# Recognizing an NTF2 domain with a helical minibinder

A surface that mixes hydrocarbon, polar groups and opposite charges poses a problem of matching: a partner must cover the nonpolar patches while compensating the polar groups for the water they lose. The target here, an NTF2 domain-containing protein from Reduviidae, presents such a surface across helices, strands and loops. An 82-residue minibinder meets it with two helices.

Target sequence: MLTEIEKNWVSDLLKTLELDDLIELAKTCTSGAIQTSSTNDSINAILLHSPDIRSLLMRKKITRNVLFKYLHSRNISFPGNSEKSVLVDLVINFWNKACIAVDYQNEKKEASQIPQDHSLGRMAITFAEWVYNRINAIVLQDVNKQSNINNLEILKEEDFWCDAKLYVKLTQGSNVIADYSSEGSKECFALIRQICQEHSLLFSPNLCEEGTRGISEPHGVVLIMSCGTLHSANGRHCVGLYEQIFGLIKDPISDSNWKIKGSKLALRSQDVKCVPALPQENQLFLSID

Starting binder: SSQKEFAIILLKVLVRSAASIGGNFRVYARYVVNRLAHYLRSYKDDPEFRKRLIREFLKEAKETLSEEDAKELLEILKKKLS

Predicted starting complex, target first:
């Protein structure tokens, strides 16, 4: 018996079939007990009398071509000579992944209903605005040389611990274009400056709970996660998305308080299809190391 | 101040970028409006700068977006500020 979610998935696929095929499929699914004459009645009979998704998708009227077109409309890659059973598995896997994505969004909404740690969220937003303003100032000073805006606070090597580590990955589509690493405060600053100036990049963080978060870690580490859009200072257009994590440790000597111990930056050249949002927090612990 | 000039420059870049968004315009427009709202809260004690923020936002939208996109952006802004 199909669940309501499964009925929605299957209905979308069945709507691509011709009426005659739907009538025959409904007759097969009901062992000849129900004769239908309309698209809606046929789909309803199929949904109510199918024991499970896989047995339904293996029916003769769900042809290889039907599955092929469905997977193509969802931009799912597969070999052109794939057998029907492989295509069925790919459809089911796609639907299972879509269910997981919905559950993730629901879990984020439920977690926001337990707001005892407002100070870390505010710290994360304050830090993200502070750090990206300082990174962007590197590029904006170059672009606006005539305006002489030379009092912008820029990111400095002193904002990093002397043993800081920085990893940067640049992708375009599925291709990794560049993969950088640096160690040391001077080297980490130089790498950020190099990437930003070479590509004339401006960072626009999503300054909300979905796009900027903070987590307290053992040993006095605070993790700040940020995602957002990337823009070209030269063309003033969006060039992609970024995700970044910062590991901060408090400087007991200075009043500035927090310095960067480590960071991972992912730059993706792609279109904006959805609101930039952070992944689940448990995945973050695996990525910083 | 230079932070105020930076905010204006970035805000205008975000609005101009909406003209070339290859994905969902409404999603991006909400994101941009949220940034303007953030600046308006940050500068609540400077009414002249708040006026400048709104003026520069609307000017850039009018200059760079289609009439339909600019209307949608304005609707989203009005809803956010209400």
């Amino acid at each position: 018996m199909l669940t309501e979610i499964e009925k929605n998935w299957v209905s979308d696929l069945l709507k691509t079939l011709e009426l005659d095929d739907l009538i025959e499929l409904a007759k097969t699914c009901t062992s000849g007990a129900i004769q239908t004459s309309s698209t809606n009645d046929s789909i309803n009979a199929i949904l109510l009398h199918s024991p499970d998704i896989r047995s339904l998708l293996m029916r003769k009227k769900i042809t290889r071509n039907v599955l092929f077109k469905y997977l193509h409309s969802r931009n799912i890659s597969f070999p052109g000579n794939s057998e029907k059973s492989v295509l069925v598995d790919l459809v089911i896997n796609f639907w299972n992944k879509a269910c997981i994505a919905v559950d993730y969004q629901n879990e984020k909404k439920e977690a926001s209903q337990i707001p005892q740690d407002h100070s870390l969220g505010r710290m994360a937003i304050t830090f993200a605005e502070w750090v990206y303003n300082r990174i962007n100032a590197i590029v904006l000073q170059d672009v606006n040389k005539q305006s002489n805006i030379n009092n912008l606070e820029i990111l400095k090597e002193e904002d990093f611990w002397c043993d800081a580590k920085l990893y940067v990955k640049l992708t375009q589509g599925s291709n990794v274009i560049a993969d950088y690493s640096s160690e040391g405060s001077k080297e980490c600053f130089a790498l950020i400056r190099q990437i930003c100036q070479e590509h004339s990049l401006l960072f626009s963080p999503n300054l909300c709970e979905e796009g900027t978060r903070g987590i307290s870690e053992p040993h006095g580490v605070v993790l700040i996660m940020s995602c957002g859009t990337l823009h070209s200072a030269n063309g003033r257009h969006c060039v992609g998305l970024y995700e970044q994590i910062f590991g901060l440790i408090k400087d007991p000597i200075s009043d500035s308080n927090w310095k960067i111990k480590g960071s991972k930056l992912a730059l993706r050249s792609q279109d904006v299809k959805c609101v930039p949002a952070l992944p689940q927090e448990n995945q973050l612990f695996l990525s910083i190391d | 101040s230079s932070q105020k000039e930076f905010a204006i420059i970035l805000l205008k870049v975000l609005v101009r970028s909406a003209a070339s968004i290859g994905g969902n315009f409404r999603v991006y427009a909400r994101y941009v409006v949220n940034r303007l709202a953030h600046y308006l809260r940050s500068y609540k004690d400077d009414p002249e700068f708040r006026k400048r923020l709104i003026r520069e936002f609307l000017k850039e939208a009018k200059e760079t977006l289609s009439e339909e996109d600019a209307k949608e952006l304005l609707e989203i802004l009005k809803k956010k500020l209400s």

All structures and binding effects described here are computed by a predictive model, and none is measured. Each mutant is made from, and compared with, the current lead, initially the starting binder. Residues cited with numbers above 100 belong to the target, and all others to the binder.

## R35Q

With R35Q, computed binding goes up. In the binder's second helix, Arg35 rests against target Leu207, whereas the shorter, neutral glutamine hydrogen-bonds to the backbone of Pro205. A satisfied amide plausibly suits this spot better than a charged side chain beside a leucine. The mutant becomes the current lead.

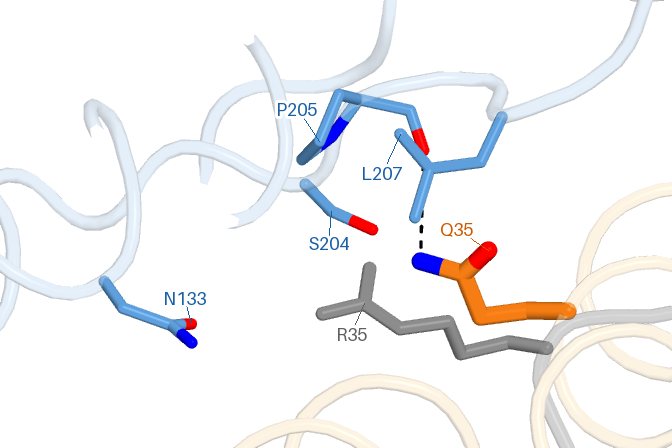
R35Q near target Pro205 and Leu207, with the old side chain gray, the new one orange and target residues blue. These views use one predicted model apiece and draw its polar contacts as dashes; the text goes by what most predictions agree on, which may be fewer bonds.

## F6M + I21M

The pair F6M + I21M is predicted to strengthen binding greatly. Both positions lie in the first helix. Met6 keeps the phenylalanine's contacts with target Asn133, Leu140 and Leu152, and exchanges Ala137 for Asn136. Met21 stays against Cys238 but leaves Val272, which binder Asn24 now touches. Flexible, unbranched methionine may follow these surfaces more easily than a ring or a branched chain, although neither replacement can be credited alone. Both are carried forward.

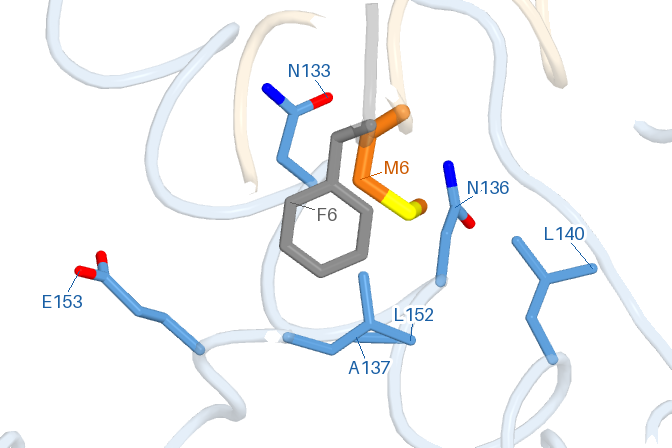
F6M among target Asn133, Asn136, Ala137, Leu140 and Leu152.

## S17N + H38Y

S17N + H38Y leaves the ranking about where it was. Asn17 loses the serine's hydrogen bonds to target His231 and the Cys238 backbone. In the second helix, Tyr38 preserves the histidine's hydrogen bond to Glu129 and its contact with Leu207, while also reaching Ile125. The binder shifts, engaging Lys273 as Met6, Ile9 and Leu14 each lose a contact. Gains and losses may cancel, and the current lead stands.

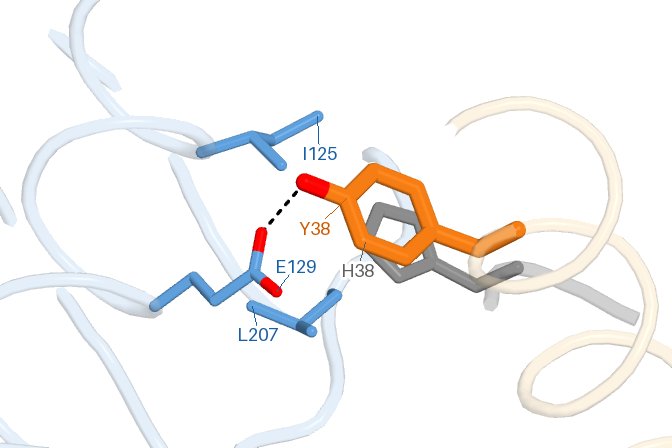
H38Y beside target Ile125, Glu129 and Leu207.

## V13L + H38N

The V13L + H38N mutant ranks lower and is set aside. Leu13, in the first helix, retains the valine's contacts with target Leu202 and His231 and adds Gly235. Asn38 gives up the hydrogen bond to Glu129 for one to the Leu207 backbone, and binder Asn24 parts from Val272. Losing Glu129 is a plausible cause, but this pairing does not separate the two replacements.

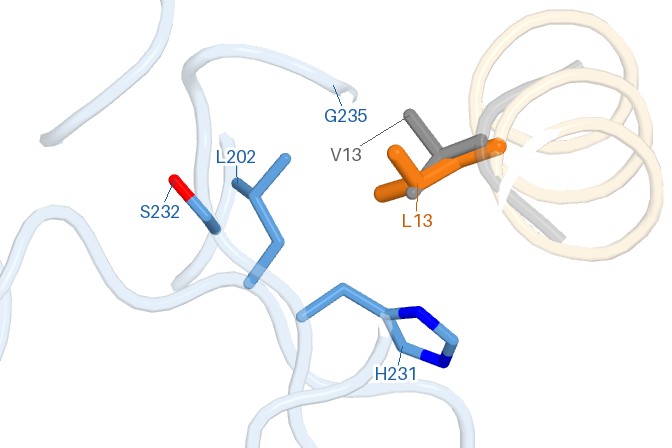
V13L with target Leu202, His231 and Gly235.

## R16S

R16S makes little difference to computed binding. Arg16, in the first helix, lies against target Arg236, placing two positive charges together. Serine removes that pairing and hydrogen-bonds to the Arg236 backbone, while binder Glu60 forms a salt bridge with the same arginine. These favorable-looking contacts do not explain the flat result, and Arg16 stays.

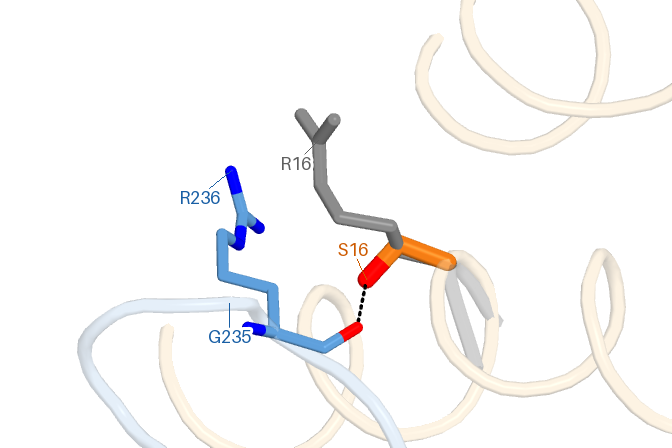
R16S next to target Gly235 and Arg236.

## M6Q + R16E + R30K

Together, M6Q + R16E + R30K rank about level with the current lead and are not kept. Gln6 still touches target Leu140 and Leu152 and hydrogen-bonds to the Asn133 backbone. Glu16 and binder Glu60 form salt bridges with Arg236, while position 30 has no stable target contact with either side chain. Losses elsewhere may offset the charge pairing: Ile9 leaves Leu140, and Tyr31 loses both Val275 and its hydrogen bond to Thr229.

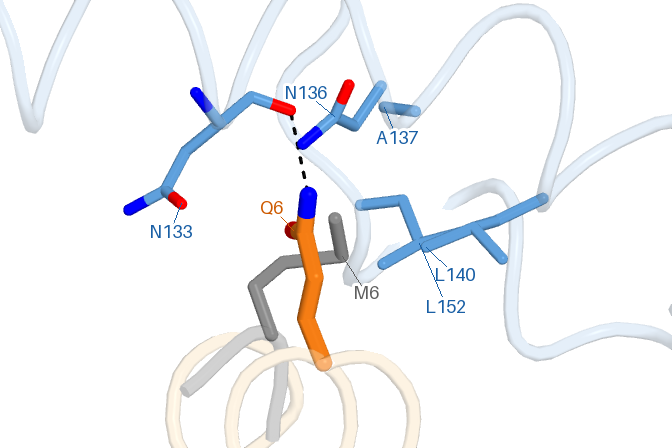
M6Q with target Asn133, Asn136, Leu140 and Leu152.

## A19R

For A19R, predicted binding is essentially unchanged. Ala19, in the first helix, makes no lasting contact with the target, but arginine is long enough to hydrogen-bond to the Arg236 backbone. A peripheral bond may scarcely repay the cost of ordering so flexible a chain. The alanine is retained.

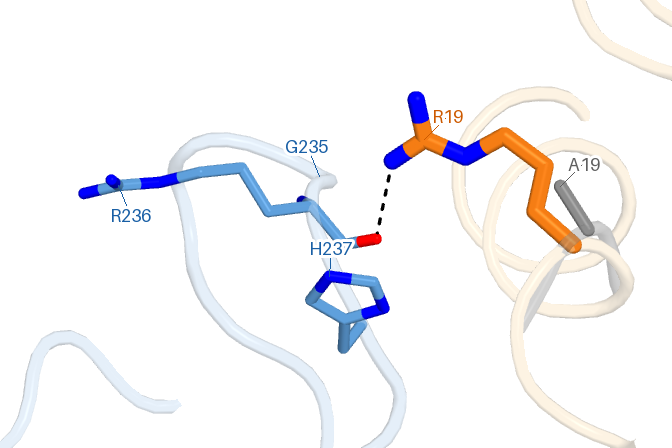
A19R near target Gly235, Arg236 and His237.

## K12R + H38Y + S42K

The combination K12R + H38Y + S42K is predicted to strengthen binding. Position 12 has no steady partner on the target before or after. Tyr38 maintains the hydrogen bond to Glu129 and spreads its larger ring over Ile125, Glu129 and Leu207. One helical turn along, Lys42 forms a salt bridge with Glu129, where serine had no regular contact. Binder Gln35 also trades its hydrogen bond to the Pro205 backbone for one to Asn206.

Surrounding the target's carboxylate with a donor and a positive charge is a reasonable explanation, though the individual contributions are unresolved. All three replacements enter the current lead.

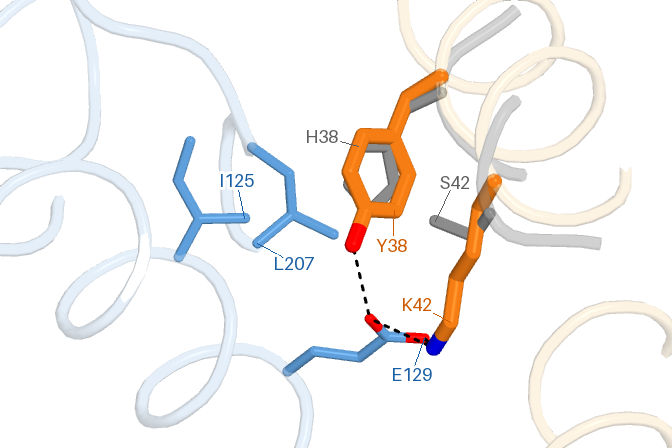
H38Y + S42K facing target Ile125, Glu129 and Leu207.

## L10N

L10N has no appreciable effect on the ranking. Leu10, in the first helix, touches Ser204 on a target strand, and asparagine turns this contact into a hydrogen bond. Meanwhile, binder Tyr31 loses a hydrogen bond to that serine and Leu14 leaves His231. One polar partner appears simply to substitute for another, and the leucine stays.

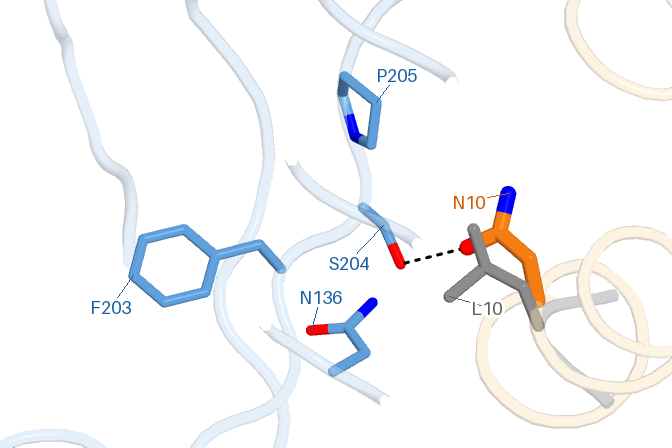
L10N beside target Asn136, Phe203, Ser204 and Pro205.

## L14A + V27L + Q35E

With L14A + V27L + Q35E, computed binding goes down sharply. In the current lead, Leu14 covers target Ser204 and His231, Val27 fits against Cys274 and Val275, and Gln35 hydrogen-bonds to Asn206 and the Leu207 backbone. The mutant cannot be placed reliably on the target, so its contacts are unknown. Alanine removes nonpolar bulk, leucine changes the shape offered to the loop, and glutamate replaces an amide donor with a negative charge. Any of these could contribute, and none is kept.

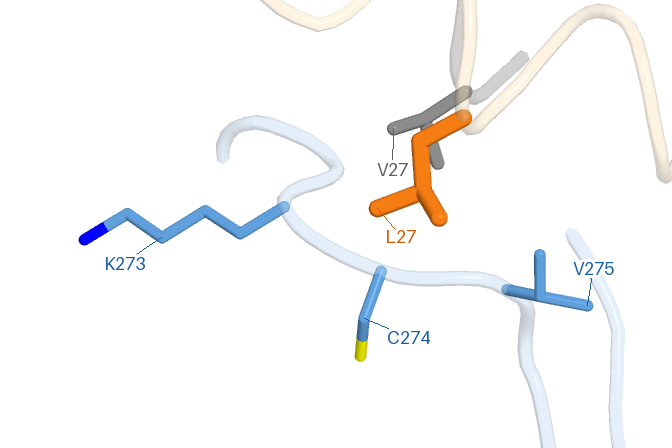
V27L with target Lys273, Cys274 and Val275.

## Y38W

The Y38W mutant roughly ties with the current lead. Tryptophan covers target Ile125, Glu129 and Leu207 as tyrosine does, but lacks the hydrogen bond to Glu129, which now receives one from binder Gln3. Either aromatic coverage matters more than that bond, or the substitute donor compensates. Tyr38 remains.

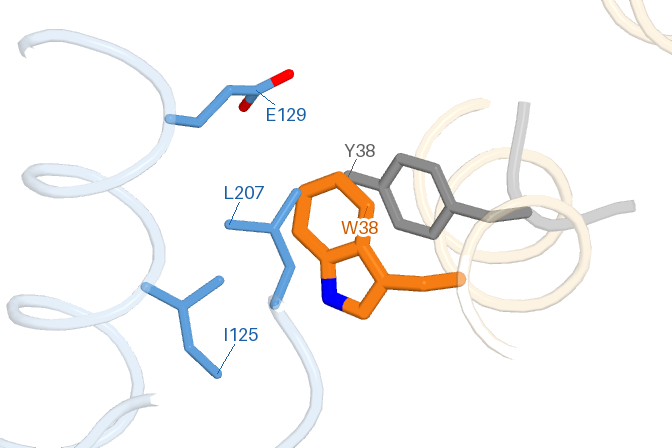
Y38W against target Ile125, Glu129 and Leu207.

## L14E + N24L + Y31I

L14E + N24L + Y31I ranks far lower and is discarded. No trustworthy bound arrangement emerges, leaving only the old contacts as a guide. Leu14 lies on target Ser204 and His231, and Asn24 on Val272 and Lys273. Tyr31, in the second helix, spans Asn206, Thr229, Val275 and Pro276 and hydrogen-bonds to Ser204 and Thr229. Burying a charge at position 14 or losing the broad ring at 31 could be costly, and an effect of Leu24 cannot be excluded.

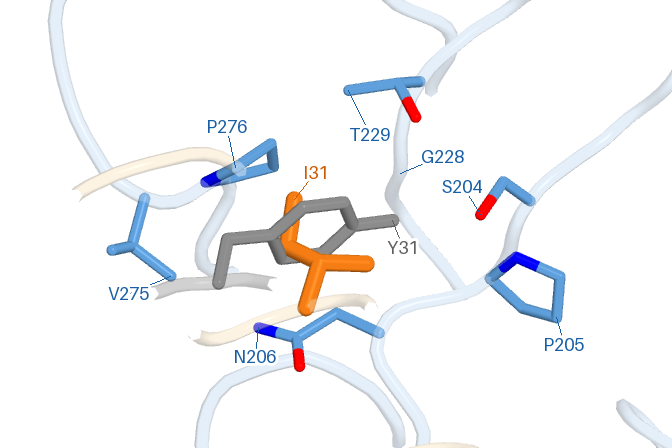
Y31I with target Ser204, Asn206, Thr229, Val275 and Pro276.

## K42Y

On its own, K42Y is predicted to weaken binding. The lysine's salt bridge to target Glu129 disappears, and tyrosine finds no steady contact in its place. Binder Leu10 also leaves Ser204, and Gln35 switches from Asn206 to the Pro205 backbone. This single replacement supports the inference that charge pairing at position 42 is useful, and Lys42 is retained.

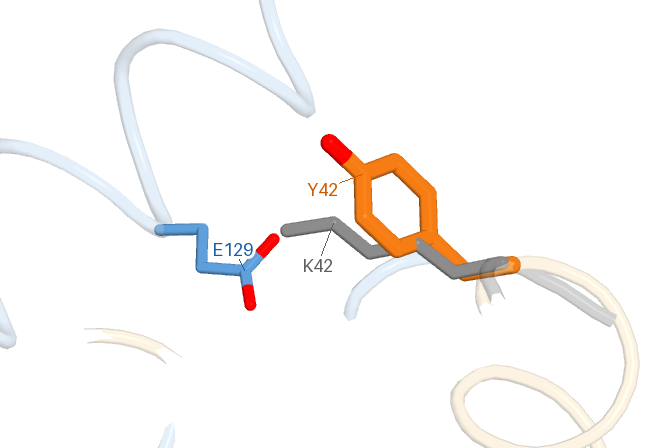
K42Y near target Glu129.

## M6L + R16E

After M6L + R16E, computed binding holds about steady. Leu6 touches target Asn133 and Leu152 but, unlike methionine, misses Leu140. Glu16 again forms a salt bridge with Arg236, although binder Arg12 now brings its own positive charge close by. Neither removing nor reversing the charge at position 16 has accompanied a gain, perhaps because water screens this site. The current lead is unchanged.

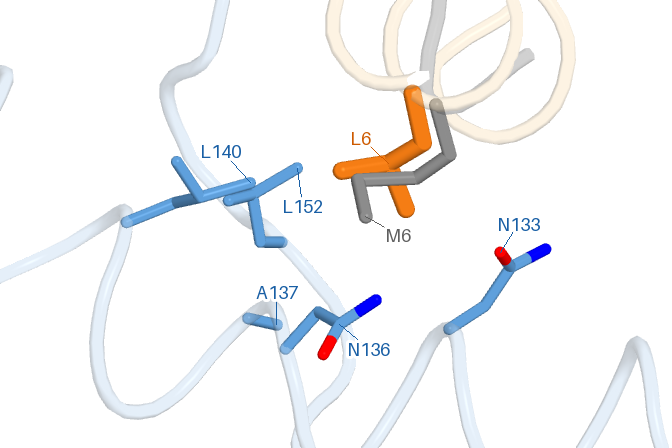
M6L among target Asn133, Leu140 and Leu152.

## S2G

S2G is neutral in the ranking and is not adopted. Ser2, at the start of the first helix, only grazes the target loop from Asn151 to Glu153, and glycine brushes Leu152 alone. Despite some rearranged contacts at binder Met6 and Leu10, this side chain seems to contribute little.

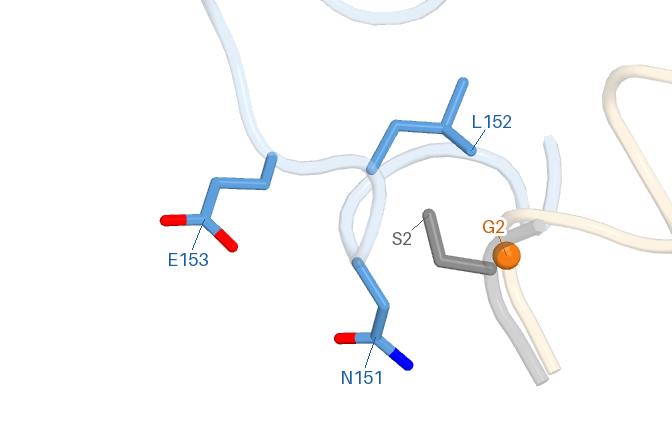
S2G beside target Asn151, Leu152 and Glu153.

## V13L + S17H

The prediction for V13L + S17H is about the same as for the current lead. Leu13 keeps target Leu202 and His231 and adds Arg236. His17 exchanges the serine's hydrogen bond to His231 for one to the Val272 backbone. As in the Asn17 mutant, the binder gains contacts with Lys273 and sheds others at Met6, Ile9 and Leu14, suggesting that a larger residue at 17 redistributes the interface.

Neither replacement is kept. The tolerance of Leu13 here points tentatively to Asn38 as the liability in V13L + H38N.

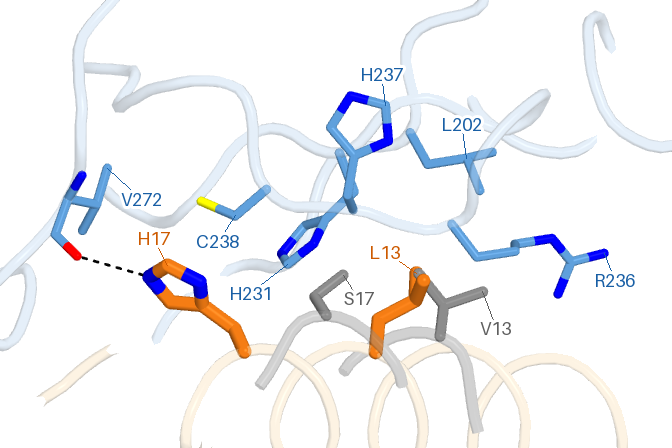
V13L + S17H with target Leu202, His231, Arg236, Cys238 and Val272.

## Y28F + Y31F

Removing two hydroxyls through Y28F + Y31F scarcely alters computed binding. In the second helix, Phe28 still leans on target His231, and Phe31 still covers Asn206, Thr229, Val275 and Pro276, although the hydrogen bonds to Ser204 and Thr229 are gone. The rings probably supply most of what these positions offer, with the bonds of the Tyr31 hydroxyl doing little more than repaying its desolvation. Both tyrosines stay.

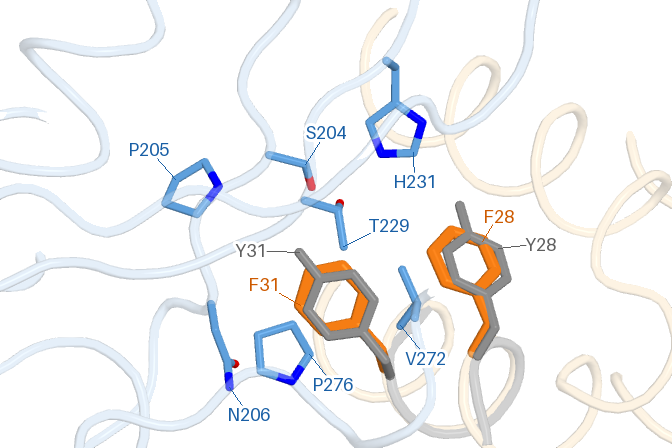
Y28F + Y31F with target Ser204, Asn206, Thr229, His231 and Pro276.

## The final design: F6M + K12R + I21M + R35Q + H38Y + S42K

The best design overall is the lead established by K12R + H38Y + S42K, which also carries R35Q and F6M + I21M. It ranks far higher than the starting binder, and its interface is predicted with confidence.

Final binder: SSQKEMAIILLRVLVRSAASMGGNFRVYARYVVNQLAYYLRKYKDDPEFRKRLIREFLKEAKETLSEEDAKELLEILKKKLS

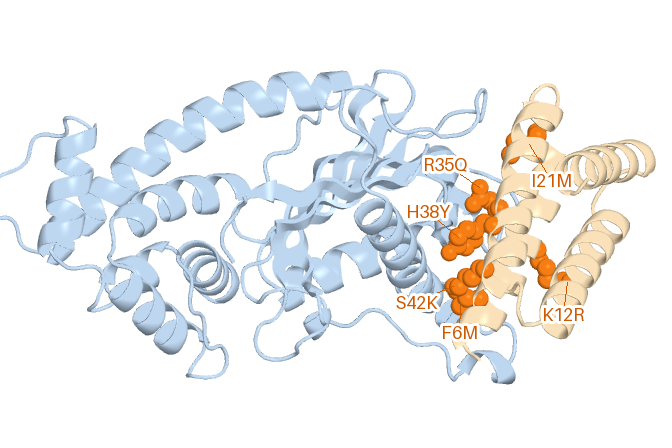
The final complex, with the target pale blue, the binder pale orange and the side chains that differ from the start as orange spheres.

## What this target wants from a binder

Along the binder's first helix, the predictions favor adaptable nonpolar side chains. Methionines at 6 and 21, supported as a pair, meet the target's Leu140 and Leu152 patch and its Cys238, respectively. Between them, Val13 and Leu14 cover the strands around His231, to which the small Ser17 hydrogen-bonds.

Along the second helix, they favor a broad aromatic ring at 31, with its hydroxyl optional, and a neutral amide at 35. Target Glu129 is best served by an aromatic residue at 38, either tyrosine or tryptophan, together with a positively charged lysine at 42.

The predictions argue against giving up that salt bridge, and less directly against a short amide at 38. The steepest losses come from combinations that shrink or charge Leu14 while also altering Val27 and Gln35, or Asn24 and Tyr31, so these positions merit caution even though no single cause is established. Extra polar bonds to Arg236 or Ser204 bring no net predicted benefit in the mutants examined.